Antibody recognition of a HIT domain-containing protein

The target is a HIT domain-containing protein: MIGCPFCEILQNKSREIIWEDGLSFAIRDAYPISPGHTLIIPKRHVDSFWDCTQDEKMSLISGADWIKEDLQISFPSVDGWNLGVNVGAAAGQSVFHVHLHVVPRFEGDVEDPTGGVRGSMPGEANYHSA

The starting binder, an antibody Fv, is the first baseline: VH: EVQLVQSGAEVKKPGESLKISCKGSGYRFSRRHIGWVRQMPGKGLEWMGMIYAYNSDTYYSEKFKVQVTISADKSISTAYLQWSSLKASDTAMYYCARTNPDLQSALDYWGQGTLVTVSS VL: DIVMTQTPLSLSVTPGQPASISCRSSQSLHLSFLPQELHWYLQKPGQSPQLLIYEVSNRYSGVPDRFSGSGSGTDFTLKISRVEAEDVGVYYCMQYYQIPRTFGQGTKVEIK

Modelled complex:
Amino acid sequence: MIGCPFCEILQNKSREIIWEDGLSFAIRDAYPISPGHTLIIPKRHVDSFWDCTQDEKMSLISGADWIKEDLQISFPSVDGWNLGVNVGAAAGQSVFHVHLHVVPRFEGDVEDPTGGVRGSMPGEANYHSA
Amino acid sequence: EVQLVQSGAEVKKPGESLKISCKGSGYRFSRRHIGWVRQMPGKGLEWMGMIYAYNSDTYYSEKFKVQVTISADKSISTAYLQWSSLKASDTAMYYCARTNPDLQSALDYWGQGTLVTVSS
Amino acid sequence: DIVMTQTPLSLSVTPGQPASISCRSSQSLHLSFLPQELHWYLQKPGQSPQLLIYEVSNRYSGVPDRFSGSGSGTDFTLKISRVEAEDVGVYYCMQYYQIPRTFGQGTKVEIK
């Protein structure tokens, strides 16, 4: 897909392909929020996770497993993980080619990590205080 | 400490074959790409190609694609550059270097270089 | 192939004075939502090249803050705010935007 950064990365090899199988590939995020922040991306240009095939979804999960094992070696102090996909503009998707985030977490990297993905809605992460 | 150690200098005649090596240590060798870079005497750097030892994916500059073979043996953490028939114009310094995905694929560690001299 | 053109090819600098090296690519290195794949290397006399700046402006570990990189699209610059004796060598820009990767011709920096 012309104009899609992930399609062009795959075609040009403009970023190191850390892992791939027949259906997906992995690269480091260009704007990482933690050391080792990685994207797992289907090779086919598909703009919504809901339009991925079952095999593509399994490929993405296999990639996440591989990347987690790799990152534990590269960053042995990793304490936790967030995995997620932004689907649709309302959820913050800005590149309309599916990408699964693998985000390493380190104890103390935020003051209060309570809620995890609930923090995608500002003020909703800490449901204990409400 | 990360190190790339290359095989020693070579003096060869035109038509001979040659295989030079680059051995990586201090990191998981198979998990990074290794690039090869040529520097002809008194000249600048030329990217020749690269290999990912994990799956043997290999990429070449078109200029070098038929002149050399890039390979790797991940069981001994070694990448290779080889010629089946050397020419005098192959006289150069050859470097290996590894990529770092956390540095946006920059070449963060380089071997010491292997000087190849091809003369009658 | 993307051609990388460096200017000047040679630079003679009084110690403590600034130096500036230009690198121009034959096509834009910009992709939407991504930083630009342009790296800088230094080859000191008799040594292997070493990474200096990655992705336009990020200093590699151990590189002094007198080195800075900037630019976008087709025009990139490496600056040394105060040249020191250990800065002598040949500086190369390199695009990692596509295969084949390509270096600039090199800029030789000398102390006069």

The site centres on target residues Asn12 to Ile18, mostly loop, with Arg15 and Glu16 side by side. The light chain also reaches the target's helical Pro5, Glu8 and Ile9, and the heavy chain its helical Trp66, Asp70 and Ile73. Antibody residues are marked heavy or light and numbered sequentially along each chain; unmarked residues are the target's. Structures and binding changes alike are computed rather than measured, reflecting how favourable each variant's predicted interface looks.

The first design combines light Glu37Asn and light Arg101Gln. The glutamate forms a salt bridge with Arg15, and the arginine hydrogen-bonds to the Lys13 backbone. The modelled interaction gets weaker. The asparagine bonds to the Ser14 backbone, but the shorter glutamine hardly reaches Lys13, which may be the costly loss.

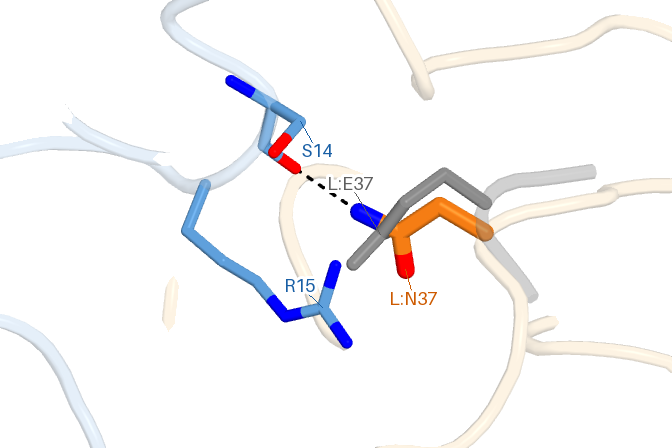
Light Glu37Asn beside Ser14 and Arg15, with the old side chain gray, the new one orange and target residues blue. Throughout, dashed lines are the polar contacts of just the one model drawn; the text counts only contacts that most of the models share.

Heavy Tyr54Glu and heavy Ser105Asp replace a ring that lies against and hydrogen-bonds to Trp66, and a serine bonded to the Glu16 backbone. This is a far poorer predicted binder. No reliable pose emerges, so repulsion between the added carboxylates and the site's acidic residues is only a conjecture.

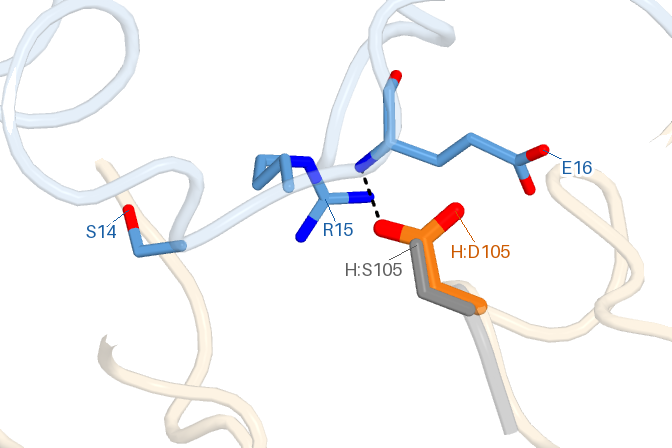
Heavy Ser105Asp with target Ser14, Arg15 and Glu16.

Next come heavy Arg31Gln and light Tyr96Phe. The arginine rests on Trp66 and pairs with Asp70, while the tyrosine touches Ser14. Predicted binding weakens. Glutamine hydrogen-bonds to Asp70 and Ser74, and phenylalanine only grazes the loop. Either the missing charge or the missing hydroxyl could be responsible.

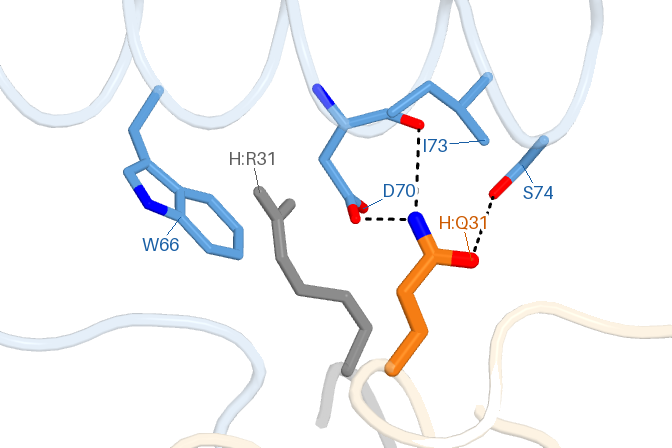
Heavy Arg31Gln with target Trp66, Asp70, Ile73 and Ser74.

Light Glu37Ser, made alone, replaces the glutamate that pairs with Arg15. The modelled interaction is essentially unchanged. Serine scarcely meets Arg15, so this salt bridge seems dispensable, perhaps because light Glu55 supplies another.

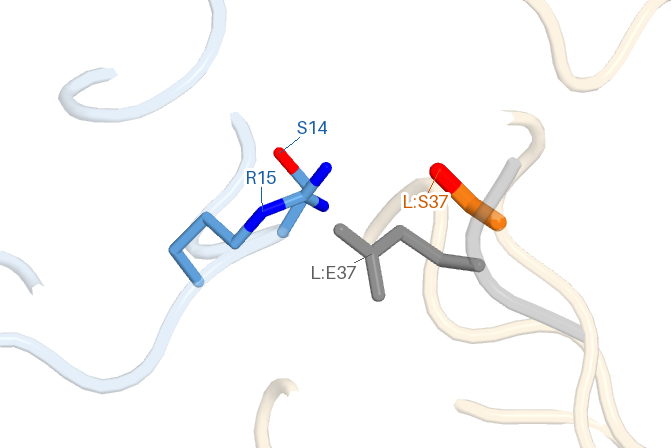
Light Glu37Ser with target Ser14 and Arg15.

Light Phe33Gly and light Leu34Phe alter neighbours, the first touching Ser94 and Val95, the second Pro5 and Ile9. The design is a better predicted binder and becomes the baseline. Glycine makes little contact, but the new ring settles among Pro5, Phe6, Ile9, Arg15, Ile27 and Ala30, and light Tyr97 gains a hydrogen bond to Glu8. Filling this largely nonpolar pocket probably helps, possibly with glycine letting the loop adjust, though the two contributions cannot be separated.

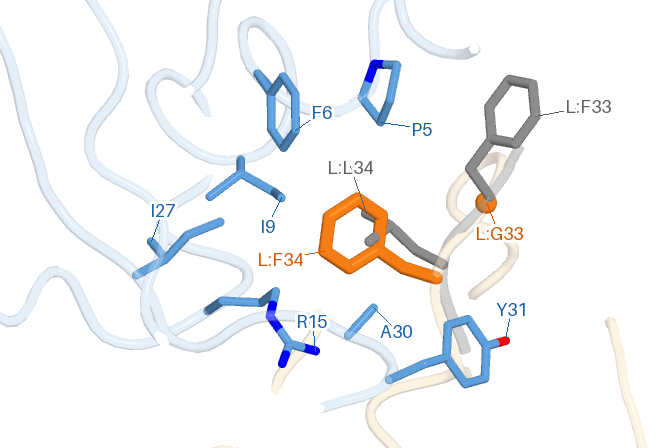
Light Leu34Phe and Phe33Gly with target Pro5, Phe6, Ile9, Arg15, Ile27, Ala30 and Tyr31.

Heavy Tyr54Lys exchanges the ring on Trp66 for a flexible cation. The modelled interaction gets much weaker. Lysine only brushes Trp66, and nearby heavy Tyr52 loses its packing on Ile18. The tryptophan appears to need a broad aromatic partner that can also hydrogen-bond.

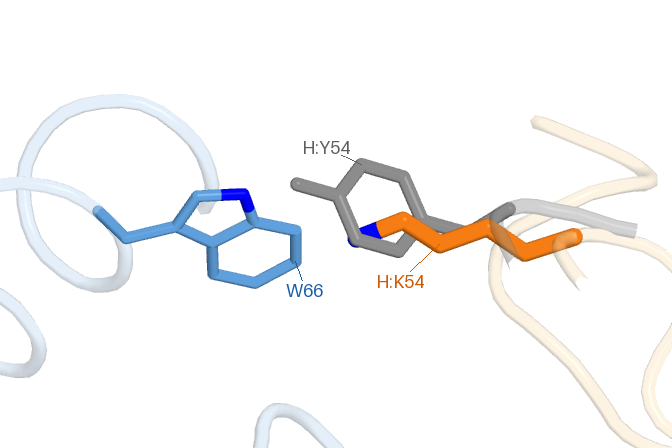
Heavy Tyr54Lys with target Trp66.

Heavy Pro101His and heavy Asp102Gln change a proline lying on Glu16, Ile18 and Arg28, and an aspartate that pairs with Arg28 and touches Phe75. A poorer predicted binder results. Histidine retains Glu16 and Ile18, but neither new residue holds the target's Arg28, a plausible cause.

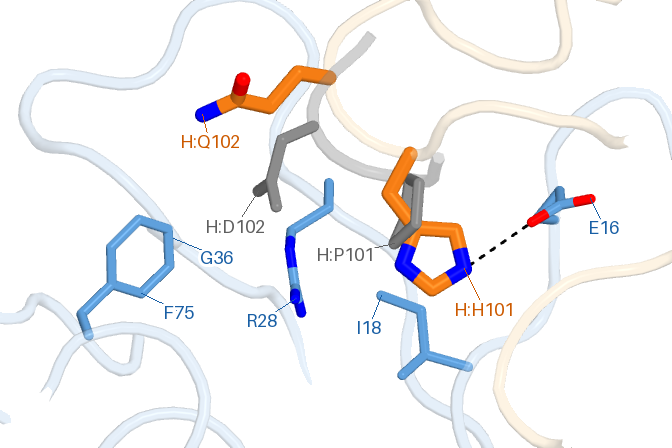
Heavy Pro101His and Asp102Gln with target Glu16, Ile18, Arg28 and Phe75.

Heavy Arg31Tyr is paired with heavy Asn100Arg. In this baseline the original arginine bridges to Glu69 and Asp70, while the asparagine grazes Glu16. Predicted binding falls sharply. The antibody cannot be placed with confidence, so no new contacts explain the fall.

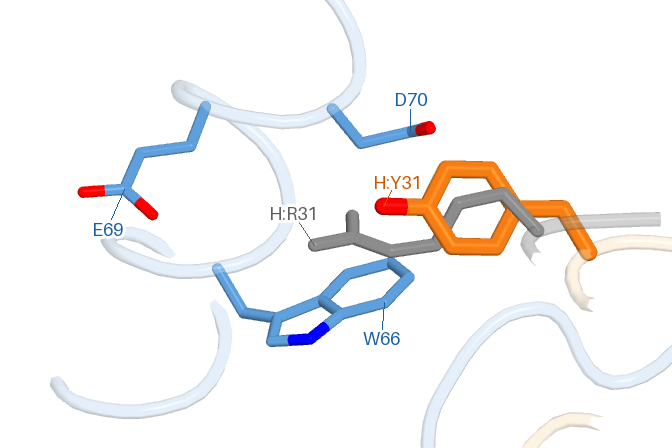
Heavy Arg31Tyr with target Trp66, Glu69 and Asp70.

Heavy Asp102Arg and heavy Ser105Gly replace the partners of Arg28 and the Glu16 backbone, respectively. The modelled interaction weakens. The new arginine skims the target's Pro35 and Phe75, and glycine makes no lasting contact. Putting a positive charge where Arg28 had a negative partner is the likely penalty.

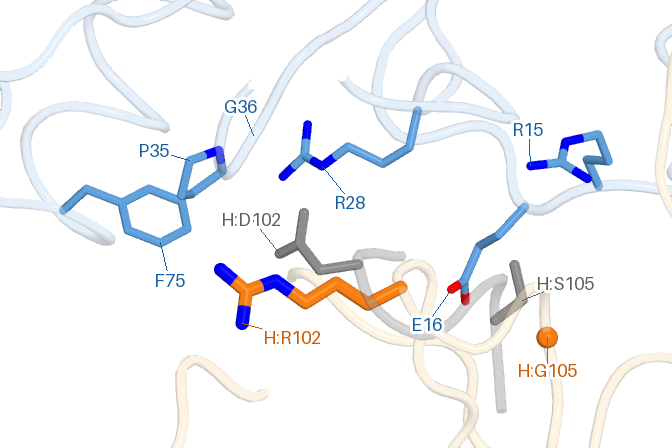
Heavy Asp102Arg and Ser105Gly with target Glu16, Arg28, Pro35 and Phe75.

Light Tyr97Asn shortens a residue that lies against Glu8 and hydrogen-bonds to it. The design is a poorer predicted binder. Asparagine makes only glancing contact with Asn12 and Ser14; although polar, it is apparently too short to reach Glu8.

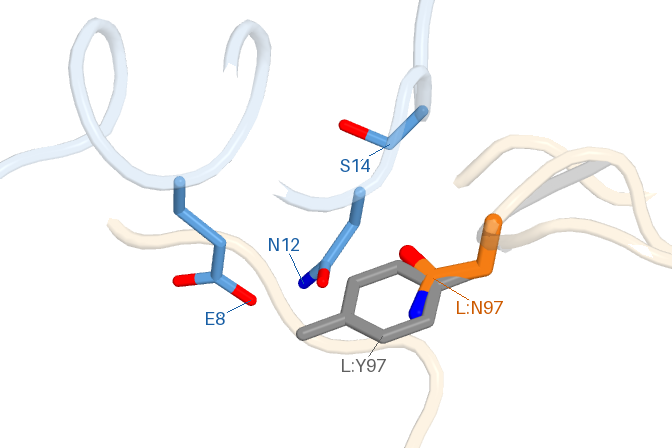
Light Tyr97Asn with target Glu8, Asn12 and Ser14.

Heavy Arg32Ser accompanies heavy Tyr52Leu. The arginine lightly contacts Glu16 and Ser74, whereas the tyrosine covers Ile18 and bonds to its backbone. The modelled interaction becomes far weaker. Neither replacement keeps a stable contact, the antibody shifts, and heavy Tyr54 loses its bond to Trp66. The lost tyrosine may have fixed the orientation, although the arginine could matter indirectly.

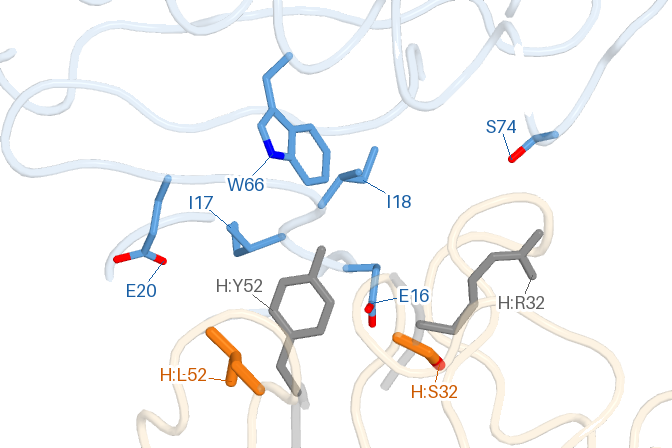
Heavy Tyr52Leu and Arg32Ser with target Glu16, Ile18, Trp66 and Ser74.

Heavy Ser105Gly now appears alone, removing the hydroxyl bonded to the Glu16 backbone. The modelled interaction gets stronger, and the edit joins the baseline. Glycine hardly contacts Glu16, but adjacent heavy Gln104 now leans on Arg15, perhaps through added room or backbone freedom. This points to heavy Asp102Arg as the liability in the earlier pair.

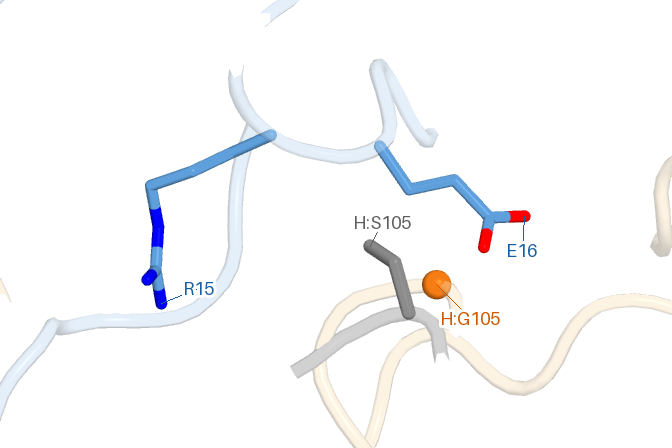
Heavy Ser105Gly with target Arg15 and Glu16.

Light Ser32Glu adds a charge where serine just brushes Pro5. Predicted binding stays about level and the baseline stands. Glutamate is equally remote from Pro5, suggesting a peripheral position.

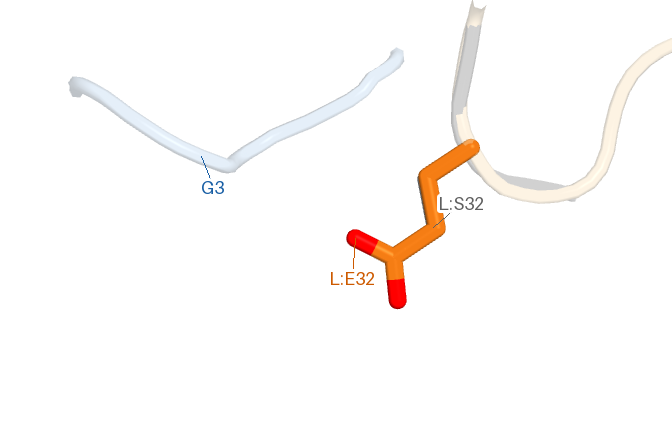
Light Ser32Glu with target Gly3.

Light Tyr97Ser replaces the tyrosine whose side chain holds Glu8 and whose backbone now bonds to Ser14. The result is a poorer predicted binder. Like asparagine, serine only skims Asn12 and Ser14, again implying that reach matters.

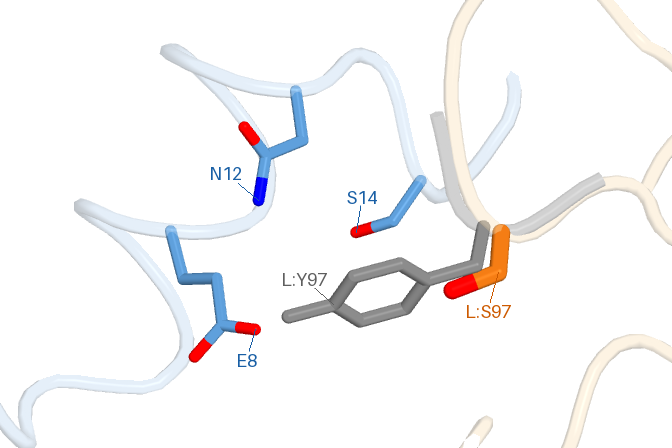
Light Tyr97Ser with target Glu8, Asn12 and Ser14.

Light Pro35Tyr enlarges a residue resting on Ala30 and Tyr31. The modelled interaction gets weaker. Tyrosine keeps those contacts and adds Arg15, but light Phe34 loses Phe6 and Ile9. Proline's compact, rigid ring probably helps seat its neighbour in the pocket.

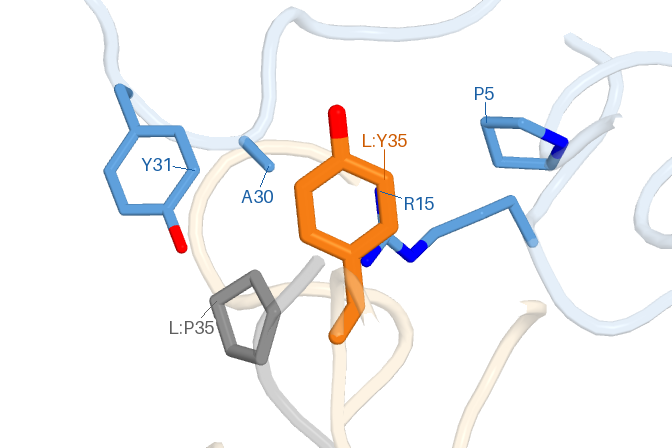
Light Pro35Tyr with target Pro5, Arg15, Ala30 and Tyr31.

Heavy Arg31Lys and heavy Asp57Ser change the arginine engaging Trp66 and Asp70, and an aspartate close to the like-charged Glu20. This design is a poorer predicted binder. Lysine stays on Trp66 but forms no salt bridge, which seemingly outweighs any relief of repulsion by serine. Arginine's longer, forked side chain may matter as much as its charge.

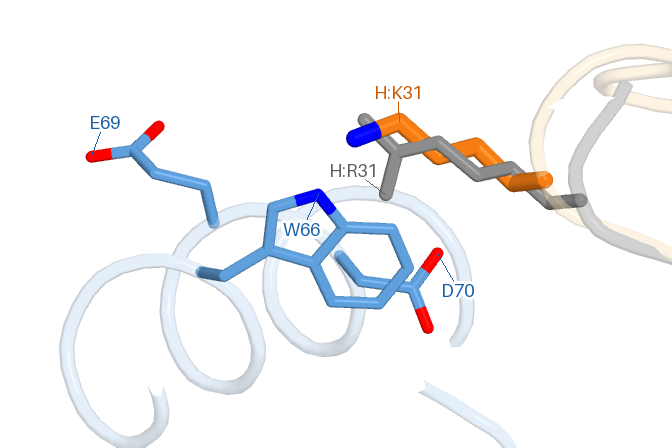
Heavy Arg31Lys with target Trp66, Glu69 and Asp70.

Heavy His33Arg and light Glu37Thr replace a histidine hydrogen-bonded to Glu16 and the glutamate paired with Arg15. The modelled interaction strengthens, and both edits are kept. Arginine forms a salt bridge with Glu16 and bonds to the Ile17 backbone, threonine bonds to the Ser14 backbone, and light Tyr96 gains a bond to Glu16. Better charge pairing around Glu16 is a likely reason, but neither edit is tested alone.

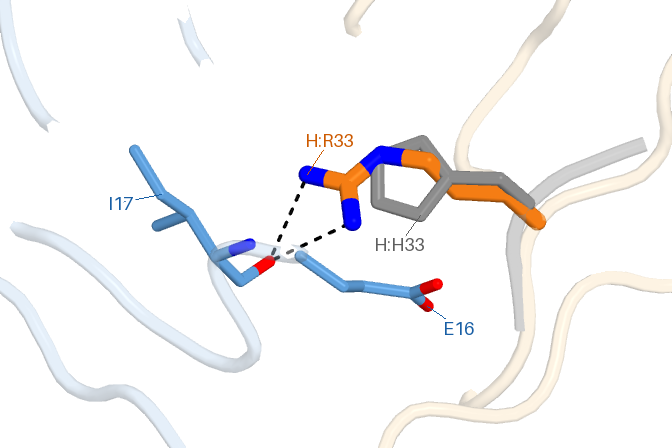
Heavy His33Arg with target Glu16 and Ile17.

The best design carries heavy His33Arg and Ser105Gly with light Phe33Gly, Leu34Phe and Glu37Thr, and is a far better predicted binder than the start, with a confidently modelled interface: VH: EVQLVQSGAEVKKPGESLKISCKGSGYRFSRRRIGWVRQMPGKGLEWMGMIYAYNSDTYYSEKFKVQVTISADKSISTAYLQWSSLKASDTAMYYCARTNPDLQGALDYWGQGTLVTVSS VL: DIVMTQTPLSLSVTPGQPASISCRSSQSLHLSGFPQTLHWYLQKPGQSPQLLIYEVSNRYSGVPDRFSGSGSGTDFTLKISRVEAEDVGVYYCMQYYQIPRTFGQGTKVEIK

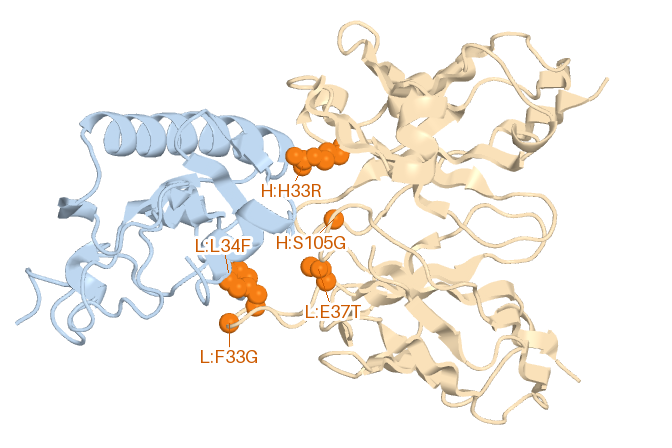
The final complex, with the target pale blue, the antibody pale orange and side chains that differ from the start as orange spheres.

Against this target, the predictions favour polar partners for the central loop and aromatic rings on its flanks. At the centre they favour heavy Arg33 facing Glu16, together with light Thr37 on the loop backbone, and glycine at heavy 105. On one flank they favour light Phe34 in the nonpolar pocket, between light Gly33 and light Pro35, with light Tyr97 reaching Glu8. On the other they favour heavy Tyr52 on Ile18 and heavy Tyr54 on Trp66, supported by salt bridges from heavy Arg31 to Glu69 and Asp70 and from heavy Asp102 to Arg28. They disfavour charged residues at heavy 54, short ones at light 97, added bulk at light 35, and designs that give up those heavy-chain salt bridges.